Reshaping a minibinder for a bacterial STAS/SEC14 protein

The target is a STAS/SEC14 domain-containing protein from Candidatus Lambdaproteobacteria bacterium RIFOXYD2_FULL_50_16, or possibly one domain of it: MYKLEVHKHEKLVVAEYASSVTMAEVIEVTQKMITHPDYNPSLDGVSDYRNGNILFSVQEITAFADEASKNKIAAGRWCMLVSRPQETALLAIFKEHVKAQHPIELFCTLKAASEYLGKDLSKYLPLD

The starting binder has 78 residues: NNDIEEILEELMKEVEKALRDFDDDPEEVPDKLQKIFTKYFVKIKKKNGGGDEEEIIEIFIGIYENIWEYAAKKKKKK

Computed backbone of the complex, before any changes:
């Protein structure tokens, strides 16, 4: 389950995941984002996995990272909100795979992610 | 195996250092701990050369949960 918002005036993409999160959902969110009329690669972004149970494998996230880097789908400041250990490990693998093309950061608190982006994420995402 | 134990000892030293800052900036401690864990998880993964990543993830989960429980108890005492 997911919610995707593209905020043109804030120059921010917000992807919020909940419940079980499959690679098919991550791909669908990505496709909806890049085809969104207000999207361009310079936007900043946050992917919030704090309430998502990641069901995809190391192999799946690695393959996705390679495709996302190859297609250069994003160039802005991106971060991932994640607090649970398994999800943190999987997203750390993703970060390492994309770091040469698109550096991203992981945070477990909304405050830290907001400071990184210089934007108030509490307008769009639930508090910790 | 001895290499992994050395990495875990370094991790624990960094965790103890971060927890000394707990009274000064308690709101920053969670992200400090996360950065420490992800840094050392990447080190462990590189040392195994792409070995059994699922087993390494389970070790990380165990350590992560134990240290967060310790940090939570320390916060309640204050």
């Amino acid at each position: 389950m997911y919610k995707l918002e593209v905020h043109k005036h804030e120059k921010l993409v917000v992807a919020e995941y909940a419940s079980s999160v499959t690679m098919a959902e991550v791909i669908e969110v990505t496709q909806k984002m890049i085809t969104h009329p207000d999207y361009n690669p310079s936007l900043d972004g946050v992917s919030d996995y704090r309430n998502g149970n990641i069901l995809f494998s190391v192999q799946e996230i690695t393959a996705f990272a390679d495709e996302a880097s190859k297609n250069k789908i994003a160039a802005g400041r991106w971060c991932m909100l994640v607090s649970r250990p398994q999800e943190t490990a999987l997203l750390a693998i993703f970060k390492e795979h994309v770091k040469a093309q698109h550096p991203i950061e992981l945070f477990c608190t909304l405050k830290a992610a907001s400071e990184y982006l210089g934007k108030d994420l509490s307008k769009y995402l639930p508090l910790d | 195996n001895n290499d992994i134990e050395e990495i875990l000892e370094e991790l624990m030293k960094e965790v103890e250092k971060a927890l000394r800052d707990f009274d000064d900036d308690p709101e920053e401690v969670p992200d400090k701990l996360q950065k420490i864990f992800t840094k050392y998880f990447v080190k462990i993964k590189k040392k195994n050369g792409g070995g059994d990543e699922e087993e390494i993830i389970e070790i990380f989960i165990g350590i992560y949960e134990n240290i967060w429980e310790y940090a939570a108890k320390k916060k309640k005492k204050k």

The site combines a helical stretch of the target, from Pro85 to Glu96, with strand residues Val82, Leu106 and Phe107 and a loop carrying Cys108 and Thr109. The binder meets it with its second and third helices. All structures and binding effects here are computed predictions, not measurements.

Each mutant is built on the best design so far, called the parent, and compared with it. Mutations are always in the binder.

The first mutant has leucine in place of Pro30, glycine in place of Lys45, histidine in place of Phe60 and leucine in place of Ile61, and is predicted to bind worse. In the parent, Lys45, Phe60 and Ile61 rest on the target's Ile93, Ala89 and Pro85, respectively. Glycine removes a side chain and histidine adds polarity, which may weaken that packing, but the mutant has no reliable pose to check. The parent stays.

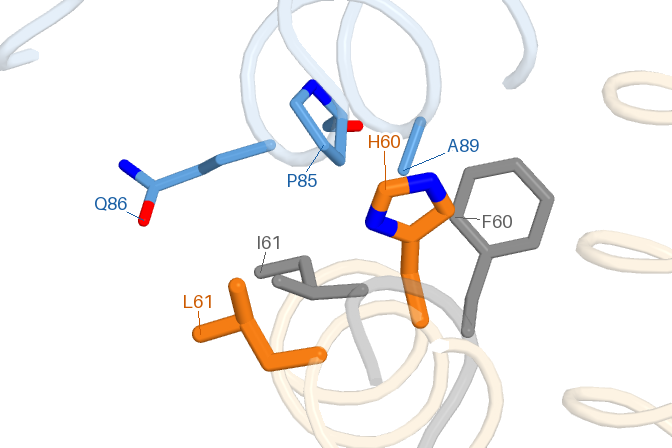
Histidine in place of Phe60 and leucine in place of Ile61, overlaid on the parent's pose near target Pro85, Gln86 and Ala89, with old side chains gray, new ones orange and target residues blue. Throughout, dashed lines are the polar contacts of just the one model drawn; the description keeps to bonds found in a majority of the models.

Introduce valine in place of Lys35, aspartate in place of Glu54 and valine in place of Ile57, and what you get is a large predicted decline in binding. Of the original residues, only Ile57 packs firmly, against the target's Ala89. Valine may be too short there, though the new contacts are uncertain.

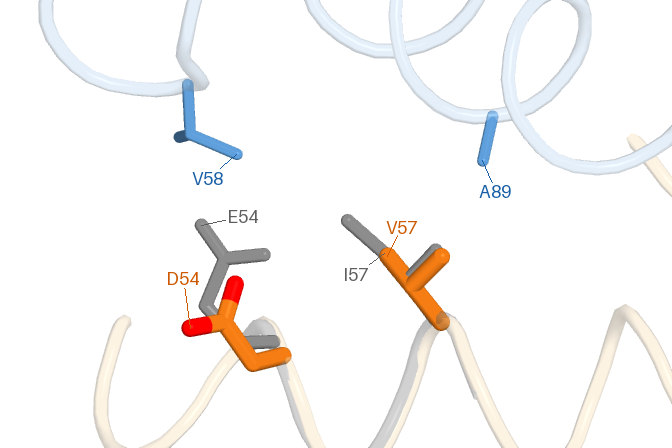
Valine in place of Ile57 and aspartate in place of Glu54, with target Val58 and Ala89.

With isoleucine in place of Glu54, aspartate in place of Ile57, asparagine in place of Phe60 and aspartate in place of Tyr64, predicted binding falls steeply. No convincing pose emerges. Small polar groups replace side chains that covered the target's Ala89 and Pro85, and burying them on a nonpolar surface is probably costly.

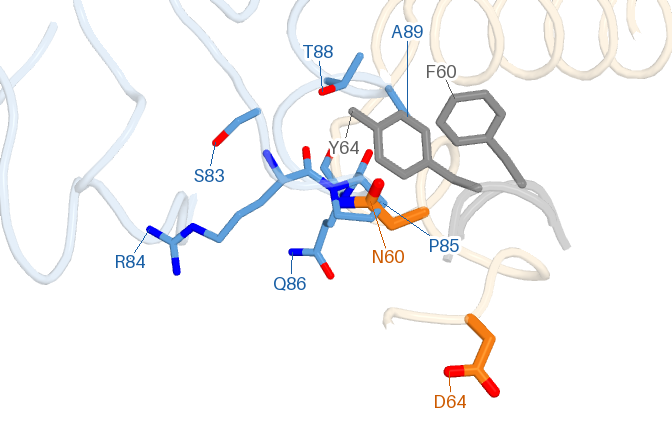
Aspartate in place of Tyr64 and asparagine in place of Phe60, overlaid on the parent's pose near target Ser83, Pro85 and Ala89.

Glutamate in place of Asp31 and methionine in place of Gln34 make the binder a weaker predicted partner. Asp31 hydrogen-bonds to the target's Cys108 backbone and Thr109, and Gln34 to the backbone of target Val82, Phe107 and Cys108. Methionine cannot reproduce glutamine's bonds, but without a dependable pose neither mutation can be singled out.

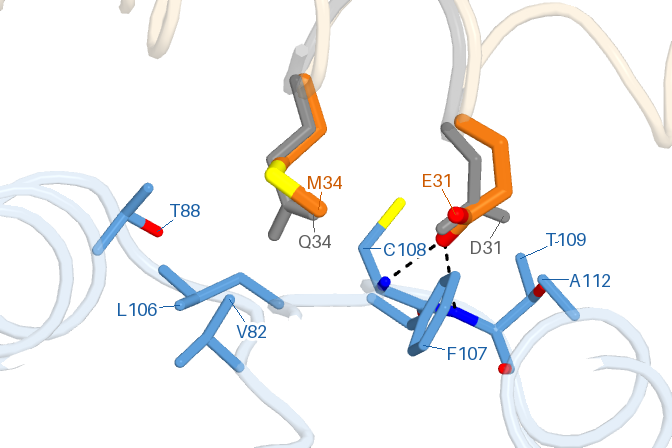
Glutamate in place of Asp31 and methionine in place of Gln34, with target Val82, Phe107, Cys108 and Thr109.

Put in isoleucine in place of Glu27, arginine in place of Lys35, valine in place of Phe41 and leucine in place of Lys45, and the result is a predicted decline in binding. Arg35 and Lys46 gain salt bridges to the target's Glu105 and Glu96, and Leu45 keeps the contact with target Ile93. However, the bridge from Glu27 to target Lys111 disappears, and Val41 only grazes target Ala89, where phenylalanine covered both it and Ile93. The losses apparently outweigh the new charge pairs.

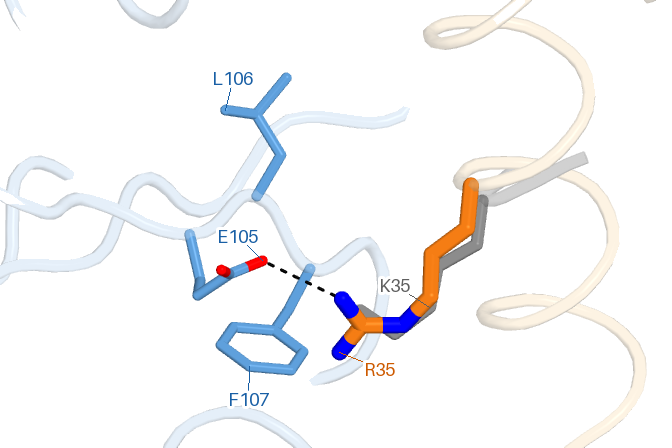
Arginine in place of Lys35, with target Glu105, Leu106 and Phe107.

With arginine in place of Lys35, alanine in place of Glu53 and tyrosine in place of Ile61, modelled binding falls. Lys35 and Glu53 hardly reach the target, whereas Ile61 lies against its Pro85 and Gln86. A tyrosine ring may fit poorly there, although the placement is unresolved.

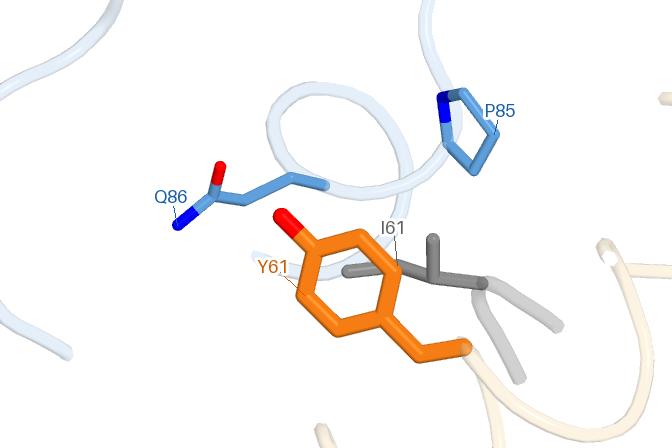
Tyrosine in place of Ile61, with target Pro85 and Gln86.

Valine in place of Gln34 and tryptophan in place of Glu54 make predicted binding much worse. Glu54 has no lasting contact to lose. Valine gives up glutamine's hydrogen bonds and may be too short to compensate by packing on the target's strands, but no trustworthy pose shows this.

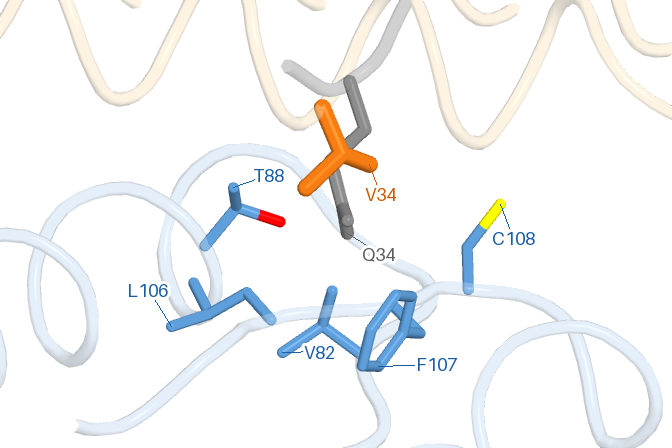
Valine in place of Gln34, with target Val82, Leu106, Phe107 and Cys108.

Introduce glutamate in place of Asp31 and histidine in place of Ile57, and you get a sharp drop in predicted binding. Glutamate keeps the charge with a longer reach, while histidine sets a polar ring where isoleucine met the target's Ala89. That ring is a plausible problem, though the complex is too uncertain to tell.

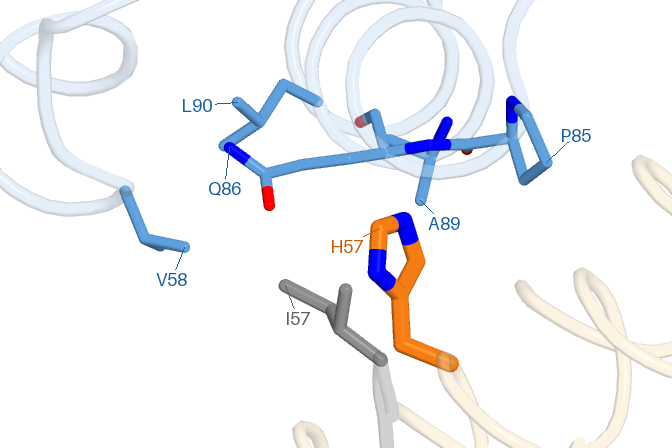
Histidine in place of Ile57, overlaid on the parent's pose near target Val58, Ala89 and Leu90.

With tyrosine in place of Gln34, aspartate in place of Lys45 and aspartate in place of Glu54, expected binding falls a long way, and no clear pose remains. Tyrosine could crowd glutamine's slot beside the target's Val82 and Phe107. Aspartate lacks the carbon chain that Lys45 lays on target Ile93.

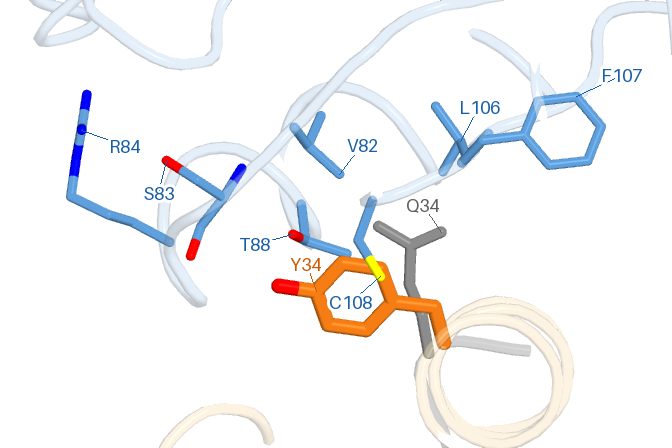
Tyrosine in place of Gln34, with target Val82, Thr88, Phe107 and Cys108.

Asparagine in place of Gln34, lysine in place of Glu53 and threonine in place of Tyr64 leave the design predicted to bind far worse. Asparagine keeps the amide but may not reach the target's backbone, and threonine removes the ring lying on target Pro85. The new arrangement is undetermined.

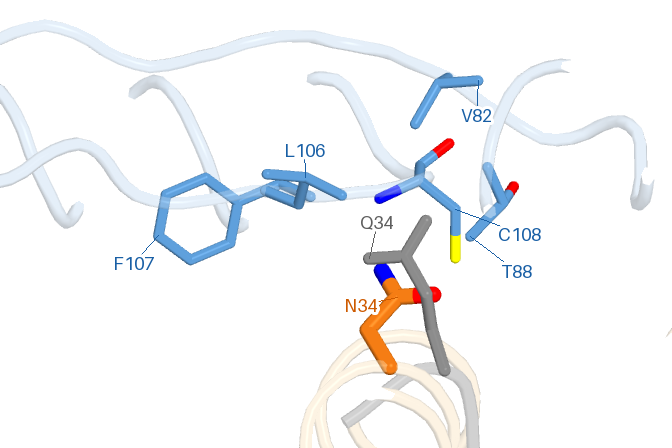
Asparagine in place of Gln34, overlaid on the parent's pose near target Val82, Phe107 and Cys108.

Bring in lysine in place of Val42 and threonine in place of Ile61, and predicted binding declines. Lysine could in principle pair with the target's Glu96, which Val42 touches, but there is no credible pose to support that. Threonine offers less nonpolar surface to target Pro85, which may contribute.

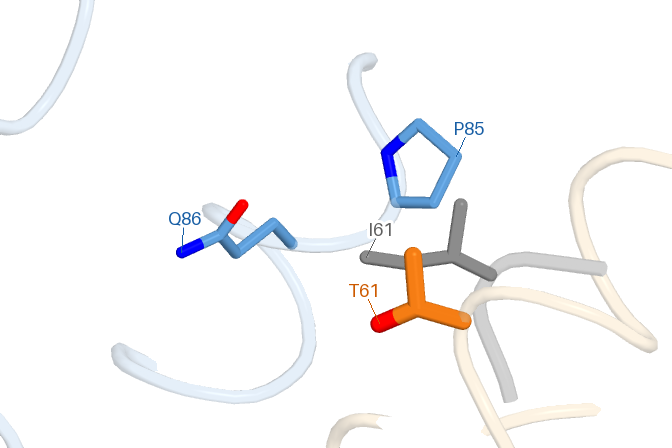
Threonine in place of Ile61, with target Pro85 and Gln86.

With tryptophan in place of Pro30, leucine in place of Gln34 and leucine in place of Ile61, computed binding falls heavily. A bulky ring replaces a proline that just brushes the target's Cys108 and Thr109, glutamine's hydrogen bonds go, and the side chain over target Pro85 changes shape. With no settled pose, these effects cannot be separated.

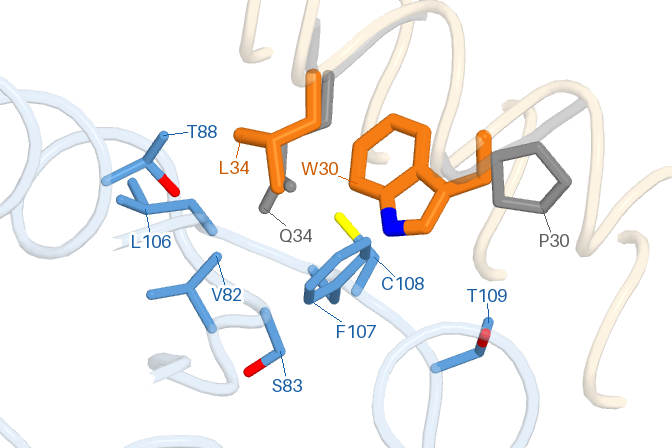
Leucine in place of Gln34 and tryptophan in place of Pro30, with target Val82, Phe107, Cys108 and Thr109.

Serine in place of Gln34, tyrosine in place of Phe41 and asparagine in place of Val42 make the design bind much worse in the prediction. Serine probably leaves a gap beside the target's strands, and the others add polar groups along its helix near Ile93 and Glu96. The new contacts cannot be established.

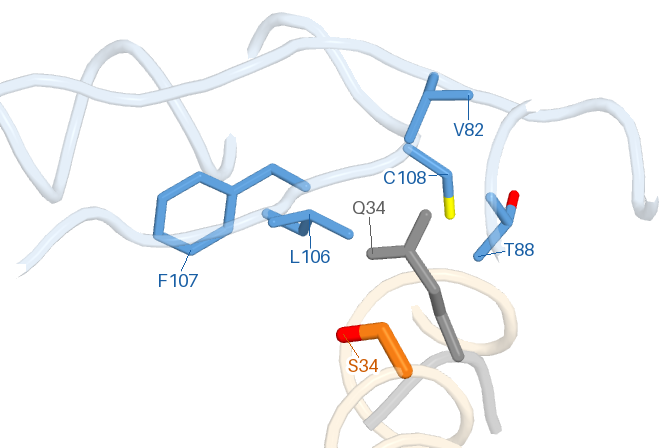
Serine in place of Gln34, overlaid on the parent's pose near target Val82, Phe107 and Cys108.

Introduce glutamine in place of Phe41, arginine in place of Lys45, isoleucine in place of Glu53 and alanine in place of Glu65, and what follows is a large predicted loss of binding. Both glutamates are peripheral, and arginine preserves lysine's charge. Suspicion falls on losing the Phe41 ring over the target's Ala89 and Ile93, though the pose is unreliable.

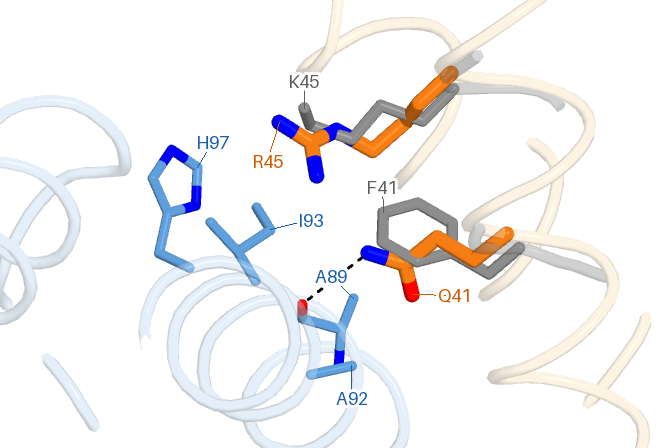
Glutamine in place of Phe41 and arginine in place of Lys45, with target Ala89, Ala92, Ile93 and His97.

With arginine in place of Gln34, leucine in place of Ile57, leucine in place of Ile61 and lysine in place of Glu65, predicted binding drops sharply. Arginine brings a long, charged group toward the target's nonpolar Val82 and Leu106, and the leucines reshape the surface facing its Pro85 and Ala89. Either could hurt, and no firm pose decides it. The starting design remains the parent.

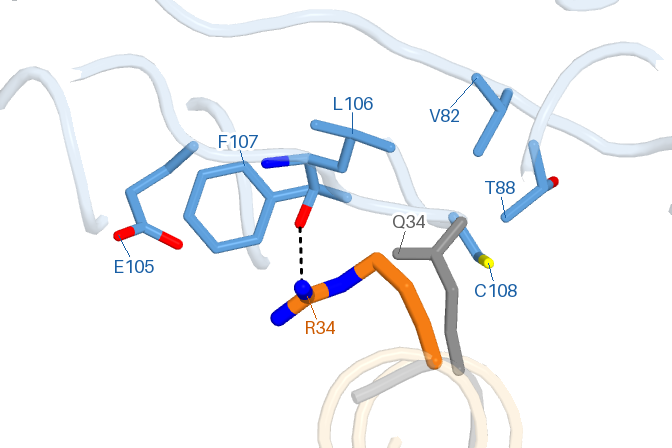
Arginine in place of Gln34, with target Val82, Leu106, Phe107 and Cys108.

Alanine in place of Lys17, leucine in place of Gln34, leucine in place of Val42 and phenylalanine in place of Tyr64 make the design a better predicted binder. Leu34 gives up the backbone hydrogen bonds and packs against the target's Val82, Thr88, Leu106, Phe107 and Cys108. Leu42 reaches target Ala92 as well as Glu96. Phe64 loses tyrosine's bond to the target's Ser83 backbone but stays on Pro85, where the binder's Phe37 and Trp68 now join it. Position 17 stays clear of the interface, and Asp31 loses some packing.

Broader nonpolar contact seems to repay the lost hydrogen bonds. Leu34 also appeared in a much poorer mutant, so its company evidently matters. All four mutations pass to the new parent.

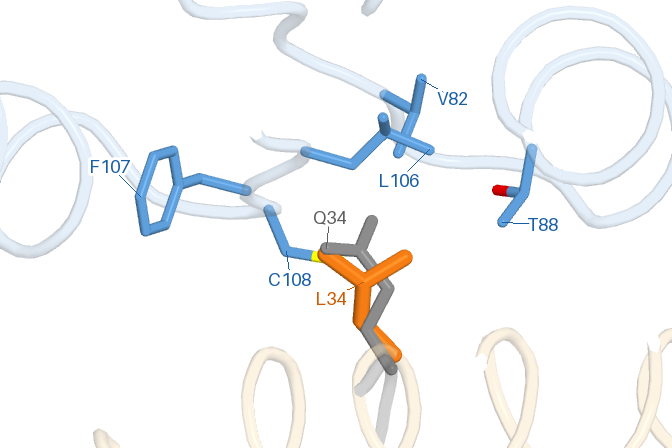
Leucine in place of Gln34, with target Val82, Thr88, Leu106, Phe107 and Cys108.

Add leucine in place of Asn2, aspartate in place of Glu27 and glutamate in place of Asp31, and you get a predicted improvement in binding. Glu31 keeps aspartate's hydrogen bonds, adds one to the target's Thr109 backbone and restores packing on target Phe107 and Ala112. Leu2 and Asp27 make no steady contact, and Leu34 slips off target Thr88. Glutamate's reach is the likeliest explanation, although it featured in two poorer mutants with Gln34 or Met34 nearby and may depend on its setting. All three mutations are kept.

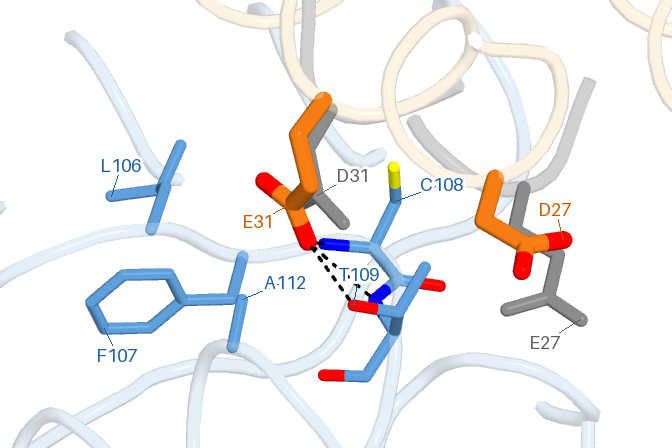
Glutamate in place of Asp31 and aspartate in place of Glu27, with target Phe107, Cys108, Thr109 and Ala112.

With alanine in place of Pro30 and isoleucine in place of Lys45, predicted binding rises. Ala30 only skims the target's Cys108, and Ile45 drops lysine's contact with target Ile93, so their own contacts do not explain the gain. Elsewhere, Lys46 settles against target Glu96, and Asp27 against target Thr109, albeit near the like-charged target Asp128. Alanine suits a helix better than proline and may let this one seat differently. Both mutations are kept.

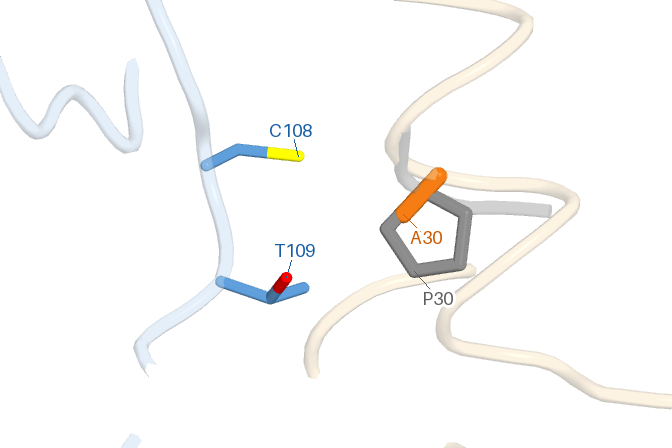
Alanine in place of Pro30, with target Cys108 and Thr109.

This last mutant is the best overall, with a confidently modelled interface and far better predicted binding than the start: NLDIEEILEELMKEVEAALRDFDDDPDEVAEKLLKIFTKYFLKIIKKNGGGDEEEIIEIFIGIFENIWEYAAKKKKKK

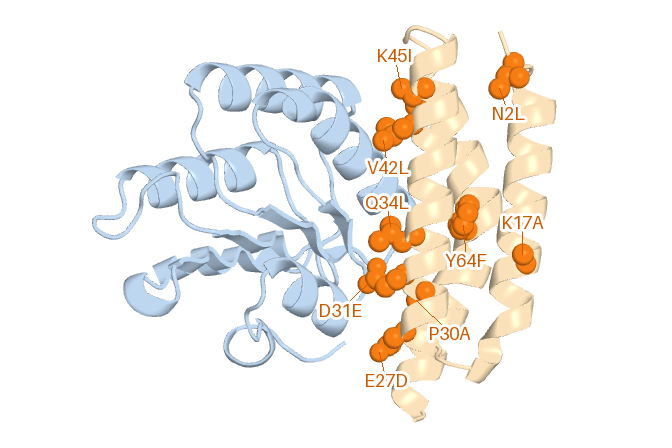
The final complex, with the target pale blue, the binder pale orange and side chains that differ from the start as orange spheres.

For this target, the predictions favor a broad nonpolar face with polar contacts around it. On the binder's second helix, that means leucine at 34 against the target's strands, phenylalanines at 37 and 41 over its Pro85 to Ile93 stretch, and leucine at 42 by its Ala92. On the third, Ile57 covers target Ala89, while Ile61, Phe64 and Trp68 gather around target Pro85. Around this face, glutamate at 31 hydrogen-bonds to the target's Cys108 and Thr109, and Lys46 and Lys75 form salt bridges with its Glu96 and Asp128. A small residue at 30 also fits.

The predictions discourage small or polar replacements at 41, 57, 61 and 64, bulk at 30, and short, aromatic or charged side chains at 34. Even leucine in place of Ile57 or Ile61 appears only in poorer mutants, and extra salt bridges did not rescue a mutant with thinner packing. Since no mutation was tested alone, these preferences are best carried over in combination.